The surface we are covering belongs to a copper-binding protein from a Gemmatimonadota bacterium. It is mostly loops, presenting isoleucine, valine, methionine and phenylalanine side chains among histidines and a few charges.

Here is the target: MIVWLFLLLGFGRVPQTHTVEIRGMEFHPAALTAAVGDTVVWINRDIVPHTATAKGSAGWDTGSLVASQSGRYVVRHNGVLHYACTFHPTMHGTLTVR

And here is our starting minibinder, 90 residues long: SEEDRRFLERKFREAEEMERALRRKRRRLRRAGGSPRTRALLKKVENLLFQVSMFKAALEEQMQLEEPDLEAAEEYARKYRAQVEAVLAA

The two are predicted to dock like this:
């Protein structure tokens, strides 16, 4: 019936939400795999501000996330995107989109 | 609380001491000339000055909270002190 029609239309994957915690000047996890259409949420659990920023036309920028703020990005592009905090250049993460 | 505020004020003063030490190092590096080693170290000092300034602002925000995160303030103070000491020793 409705479930049968759903299977026929190929709705085999539901978009997922992934959480990355920012604490101790690190992204947790530092390496994340997602799919186009998934949402990534960065939550700043530090007391200092951070960003999660991937440069380029396929990238994103959360802007400054002060303590307890969250930023989100709906994944739009396949590939491997490296990102960093623009305030703390040693903070790096990787988003792999399949 | 008053104890929390005193603790945060102490960390703020420690951060101010770090800034003063970093600014003195920056002046010495600027006078020392432009070798690749000096330029790299100068960049590290300038980055650290920016990070410590944000830490000071964070401490001020913590002073306004009913329940400040004293553990994080202490941990960041320790992390920055270690980084400052390393840069000053170089």
């Amino acid at each position: 019936m409705i479930v049968w029609l759903f299977l026929l239309l190929g709705f085999g994957r539901v978009p997922q939400t992934h959480t990355v915690e920012i604490r101790g000047m690190e992204f947790h996890p530092a390496a994340l795999t997602a799919a186009v259409g998934d949402t990534v949420v960065w939550i700043n659990r530090d007391i200092v501000p951070h960003t999660a920023t991937a440069k380029g036309s396929a990238g994103w920028d959360t802007g400054s996330l002060v303590a307890s703020q969250s930023g989100r990005y709906v994944v739009r592009h396949n590939g491997v995107l490296h990102y960093a905090c623009t305030f703390h250049p040693t903070m790096h993460g990787t988003l792999t989109v399949r | 609380s008053e104890e929390d505020r005193r603790f945060l004020e102490r960390k703020f003063r420690e951060a101010e001491e770090m800034e003063r030490a970093l600014r003195r190092k920056r002046r010495r590096l600027r006078r020392a000339g432009g070798s690749p080693r000096t330029r790299a170290l100068l960049k590290k000092v300038e980055n650290l000055l920016f990070q410590v300034s944000m830490f000071k602002a964070a401490l001020e925000e913590q002073m306004q909270l009913e329940e400040p995160d004293l553990e994080a303030a202490e941990e960041y103070a320790r992390k920055y002190r270690a980084q400052v000491e390393a840069v000053l020793a170089a």

The binder's second helix lies against target Ile47, Val48, Pro49, Phe87 and His88, while its third reaches target Gly24, Met25 and Asp46. Every structure and binding effect here is computed, and none is measured. Each variant is compared with the parent sequence, meaning the best design so far. Residues are the binder's unless I assign them to the target.

## Variant 1

L29V/D69N is predicted to preserve affinity. Position 29 makes no steady target contact, and Asn69 rests on target Ile47 as aspartate does, so that contact seems not to need the charge. The parent sequence stays.

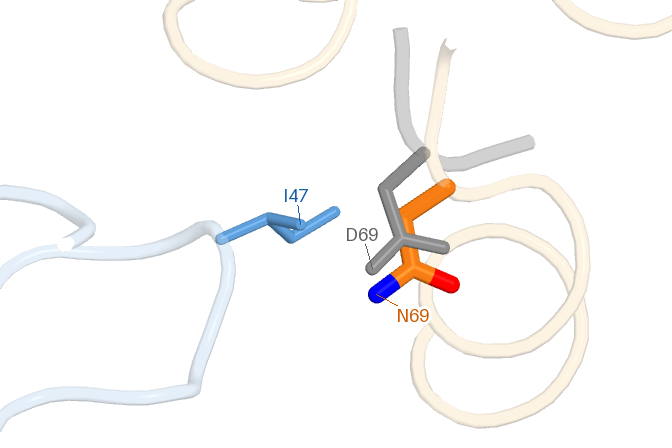
D69N beside target Ile47, with the old side chain gray, the new one orange and the target blue. Only one of the repeated predictions is pictured each time, with dashes for its possible hydrogen bonds; some don't hold up in repeat predictions, and the text doesn't count them.

## Variant 2

The modelled interface for F50V/D69E/A72Q is likely better than the parent's. Val50 gives up the contact with target Phe87, and Glu69 stays on target Ile47. Gln72 adds hydrogen bonds to the backbone of target Arg45 and Ile47, beyond alanine's simple packing, which may outweigh that loss. We keep all three mutations.

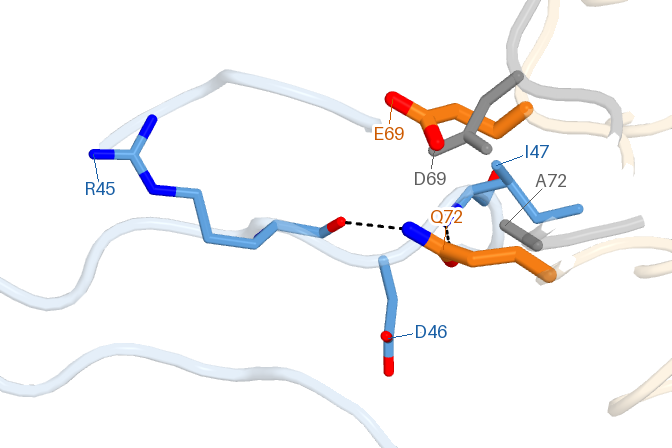
A72Q and D69E beside target Arg45, Asp46 and Ile47.

## Variant 3

Of the parent sequence and N47S/V50F, the better predicted binder is the variant. Phenylalanine regains target Phe87, while Ser47 grazes target Phe87 and Pro89, where asparagine has no steady contact. Restored aromatic packing is a plausible reason, though the mutations arrive together. Both carry forward.

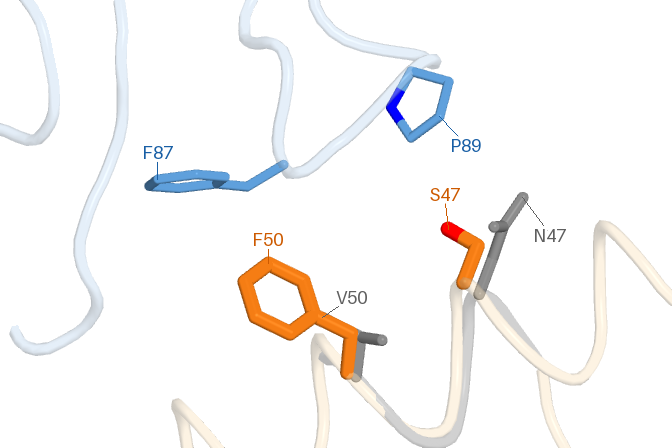
N47S and V50F with target Phe87 and Pro89.

## Variant 4

Applied to the parent sequence, M54A/A73D strongly disfavors predicted binding, and the binder can no longer be placed reliably. Alanine presumably cannot replace Met54's packing on target Pro49 and Phe87, and Asp73 would put a charge near hydrophobic target Ile47. We keep neither.

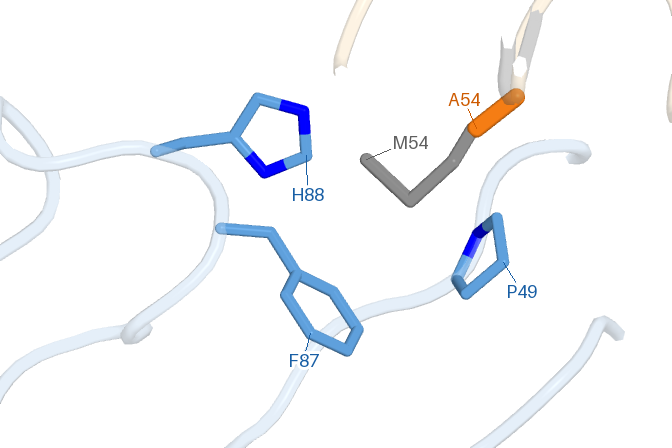
M54A laid onto the parent's pose, near target Pro49, Phe87 and His88.

## Variant 5

Here Q51H/E69F sharply lowers computed binding. In the parent, Gln51 leans on target His88 and Glu69 on target Ile47. Rigid rings may fit poorly where flexible chains sit, but we have no trustworthy bound structure to check. The parent stands.

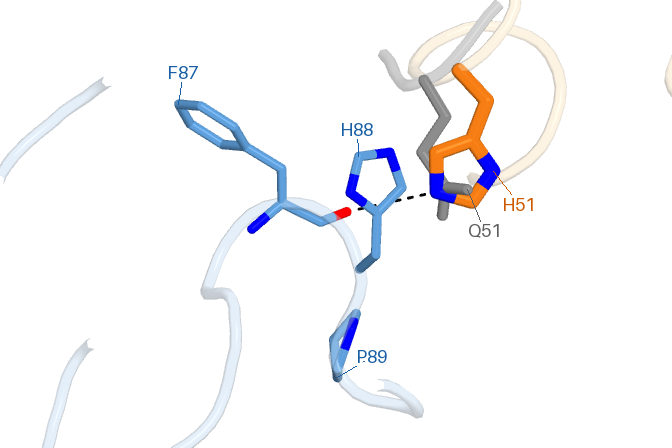
Q51H near target Phe87, His88 and Pro89.

## Variant 6

The short version for F12Y/Y80L: binding is predicted to improve. Position 12 has no steady target contact either way. Leu80 only brushes target Met25, surrendering tyrosine's packing there and its hydrogen bond to target His88. But notice that Tyr76 now bonds to that histidine. Phe55 also gains target Ile47 and Glu75 gains target Gly24, while Gln72 loses its backbone hydrogen bonds. The smaller residue may let the third helix settle differently. We adopt both mutations.

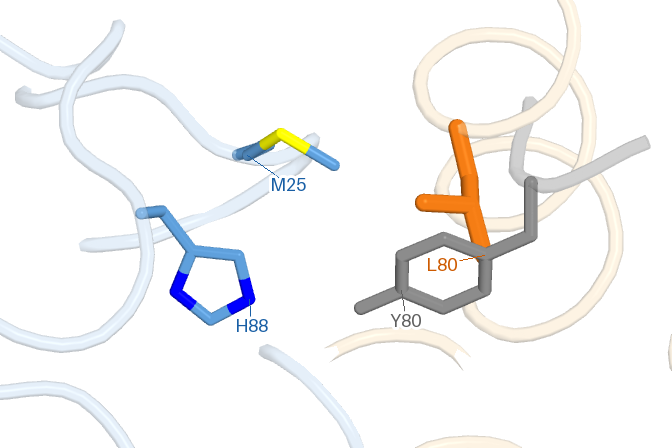
Y80L with target Met25 and His88.

## Variant 7

S47P/A58E/Q62R is predicted to lower affinity greatly. Pro47 makes fuller contact with target Pro89, and Arg62 stays on target Ile47. Glu58, however, loses alanine's contact with target Val48, and Glu69 slips off target Ile47. A charge against this hydrophobic patch could be costly, as could proline within a helix. We discard the set.

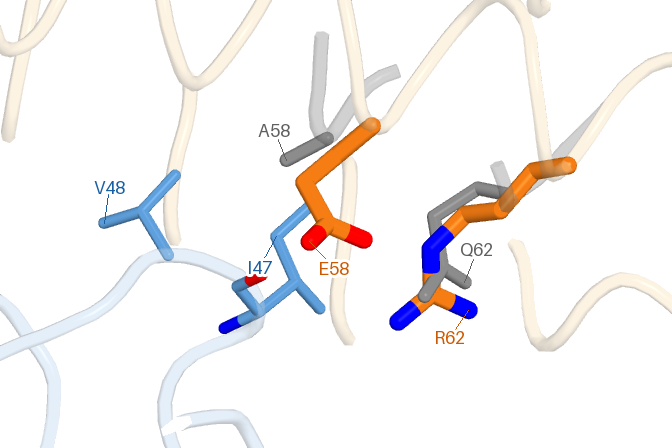
A58E and Q62R beside target Ile47 and Val48.

## Variant 8

For S47M/Q62V, the modelled interface is about as good as the parent's. Met47 settles against target Pro89, which serine only grazes, and Val62 keeps glutamine's contact with target Ile47. Both positions appear to have some latitude, but the parent sequence stays.

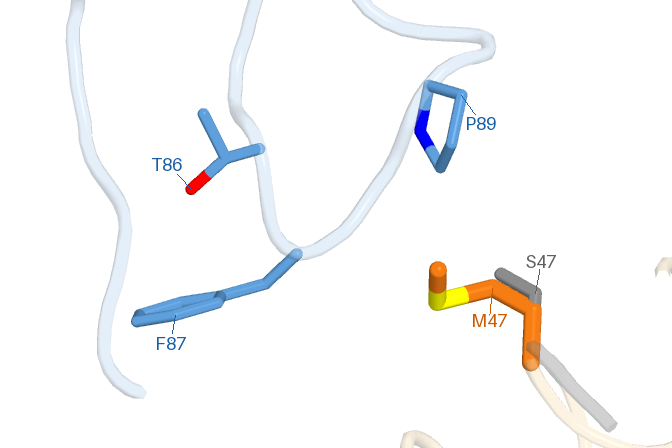
S47M near target Thr86, Phe87 and Pro89.

## Variant 9

Between the parent sequence and Q62M/K79E, the better predicted binder is the parent, by far, so we retain it. The variant has no dependable placement. In the parent, Gln62 touches target Ile47, while Lys79 bonds to the backbone of target Gly24, lies along target Met25 and forms a salt bridge with target Glu26. Reversing that charge probably turns attraction into repulsion, although Met62 may contribute.

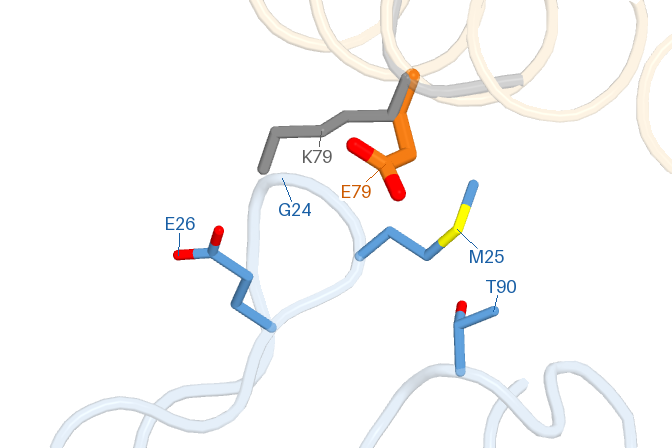
K79E laid onto the parent's pose, with target Gly24, Met25, Glu26 and Thr90.

## Variant 10

Introduced into the parent sequence, Q51L/E69K heavily disfavors modelled binding. Leu51 keeps target His88 and adds target Phe87, but Met54 loses that phenylalanine. Lys69 still meets target Ile47. Perhaps leucine displaces a more useful contact, though these small shifts hardly explain so large a drop. Neither mutation stays.

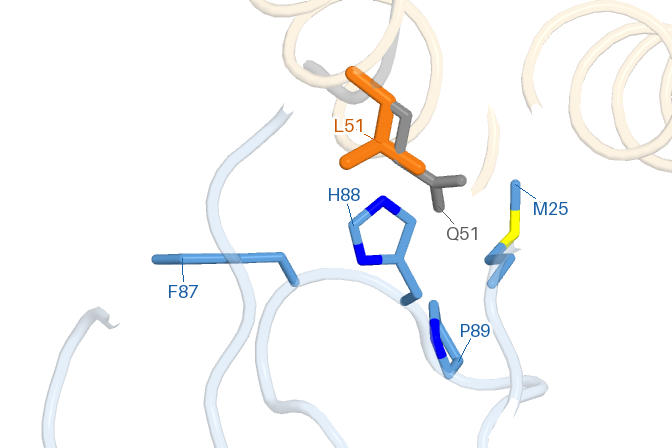
Q51L among target Met25, Phe87, His88 and Pro89.

## Variant 11

Here M54F/E75P lowers predicted binding. Phe54 holds target Phe87 but not target Pro49, and Pro75 draws back from target Gly24. Despite new contacts elsewhere, Phe50 loses target Phe87 and Lys79 loses its backbone hydrogen bond. A stiff ring or a proline-distorted helix could be shifting the interface. We stay with the parent.

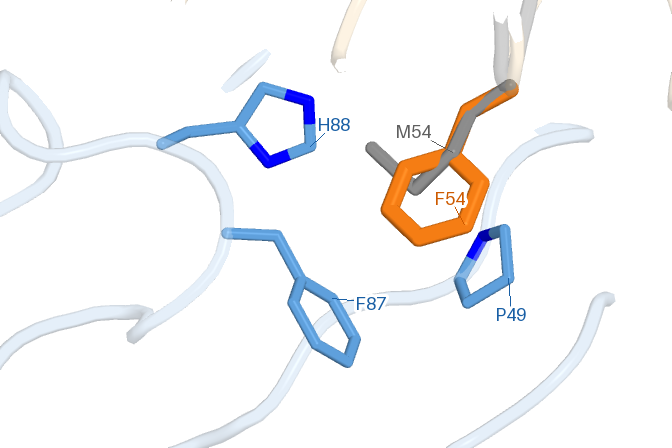
M54F with target Pro49, Phe87 and His88.

## Variant 12

In short, for Q72A/Q83N, better binding is expected. By now Gln72 only skims target Arg45 and Ile47, so alanine sacrifices little and may favor the helix. Asn83, like glutamine, lightly touches target Met25 and Thr90. Meanwhile Leu80 closes onto target Met25, which may help, and Glu69 loosens from target Ile47. Both mutations join the parent sequence.

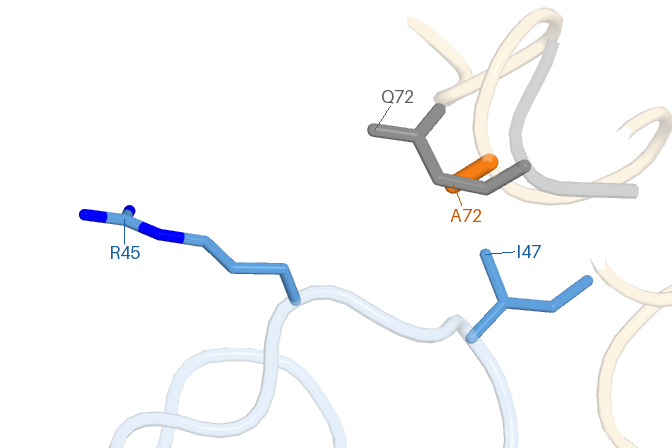
Q72A beside target Arg45 and Ile47.

## Variant 13

Q51A/M54V/E75N is computed to be strongly affinity-lowering. Ala51 scarcely reaches target His88, Val54 trades target Phe87 for target Val48, and Asn75 loses glutamate's salt bridge to target Arg23. Phe50 also leaves target Phe87. The losses probably add up, and we cannot single one out. The parent stands.

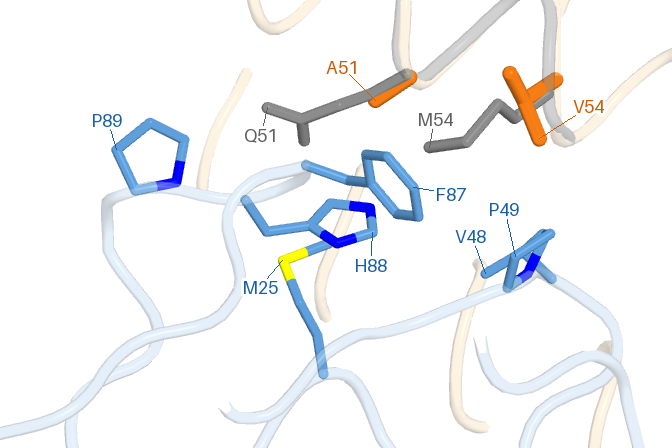
M54V and Q51A among target Met25, Val48, Pro49, Phe87 and His88.

## Variant 14

With S47D/A58G/L59I, the predicted interface is likely equal to the parent's. Positions 47 and 59 remain marginal contacts. Gly58 gives up most of alanine's packing on target Ile47 and Val48, but Met54 picks up target Val48 and Pro49, perhaps compensating. We leave the parent unchanged.

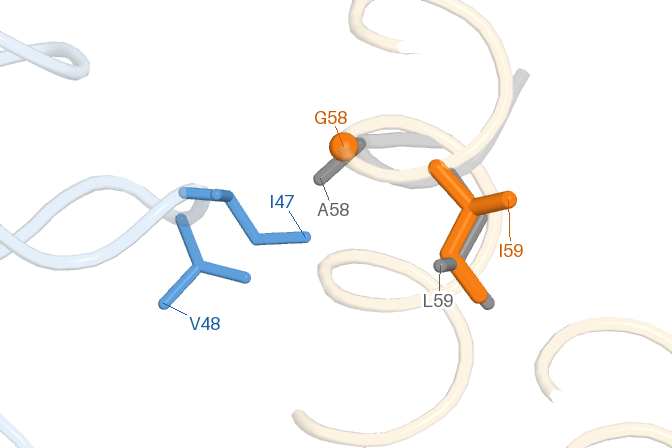
A58G and L59I beside target Ile47 and Val48.

## Variant 15

Of the parent sequence and L80Y/N83Q, the parent is predicted to bind much better, and we keep it. Both mutations restore starting residues. Tyr80 reclaims the hydrogen bond to target His88, Tyr76 loses that histidine, and Lys79 loses its salt bridge to target Glu26. Gln83 has no steady contact. Together with variant 6, this suggests that the two tyrosines compete, with Tyr76 the more favorable partner.

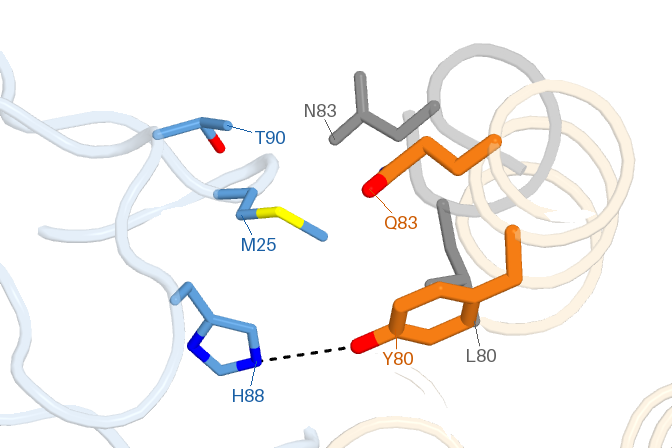
L80Y and N83Q with target Met25, His88 and Thr90.

## Variant 16

Applied to the parent sequence, L80R/N83H greatly disfavors computed binding, leaving the bound arrangement uncertain. Arginine would bring a charge to where leucine meets target Met25, and histidine adds bulk where asparagine skims target Met25 and Thr90. Either could interfere, and we take neither.

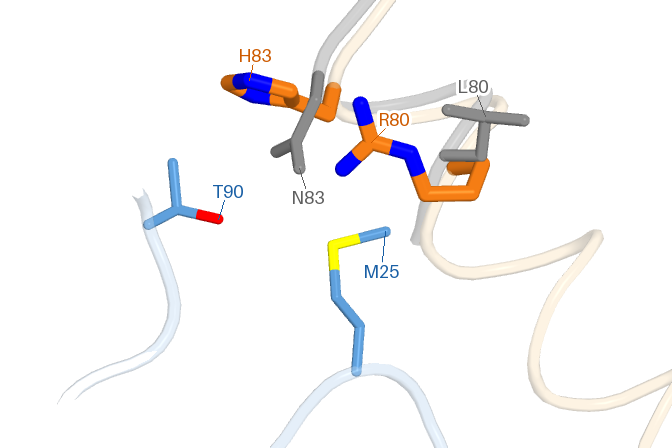
L80R and N83H laid onto the parent's pose, near target Met25 and Thr90.

## Variant 17

Here A58L/E69F/E75Y steeply lowers predicted binding. No reliable complex emerges, so we reason from the parent, which we retain. Leucine may crowd target Ile47 and Val48 where alanine fits, Phe69 enlarges a marginal contact, and Tyr75 cannot supply the salt bridge to target Arg23.

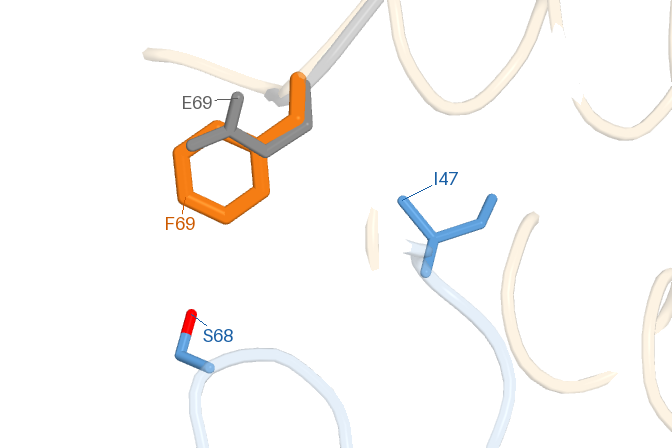
E69F laid onto the parent's pose, with target Ile47 and Ser68.

## What the target wants

The best design is variant 12: SEEDRRFLERKYREAEEMERALRRKRRRLRRAGGSPRTRALLKKVESLLFQVSMFKAALEEQMQLEEPELEAAEEYARKLRANVEAVLAA

It carries F12Y/N47S/D69E/Y80L/Q83N, has a confidently modelled interface, and is predicted to bind far better than the start.

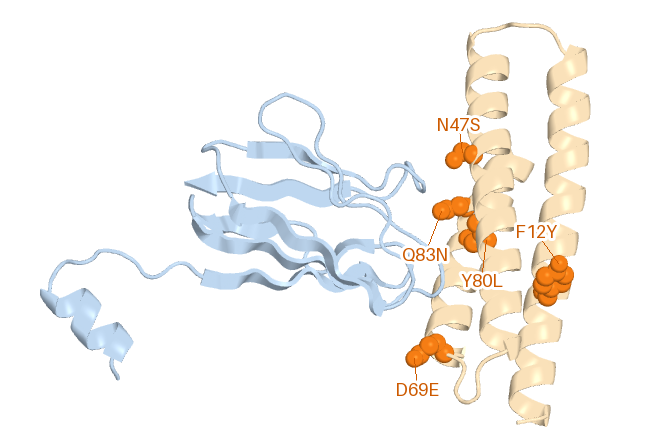
The final complex, with the target pale blue, the binder pale orange and side chains that differ from the start as orange spheres.

Because the mutations come in groups, our lessons about single positions are inferences. On the second helix, the predictions favor hydrophobic cover: Phe50 and flexible Met54 on target Phe87, and Phe55 with a small residue at 58 over target Ile47 and Val48. They favor Gln51 against target His88, while position 62 accepts glutamine or valine against target Ile47.

On the third helix, they favor Tyr76 hydrogen-bonded to target His88, Leu80 against target Met25, and compact residues at 72 and 83 alongside them. Complementary charges complete the interface, with Glu75 facing target Arg23 and Lys79 facing target Glu26.

The predictions advise against replacing Gln51 or Met54, adding bulk or charge at 58, placing phenylalanine or lysine at 69, or putting tyrosine or arginine at 80. They also disfavor prolines in the contacting helices and the loss of either salt bridge.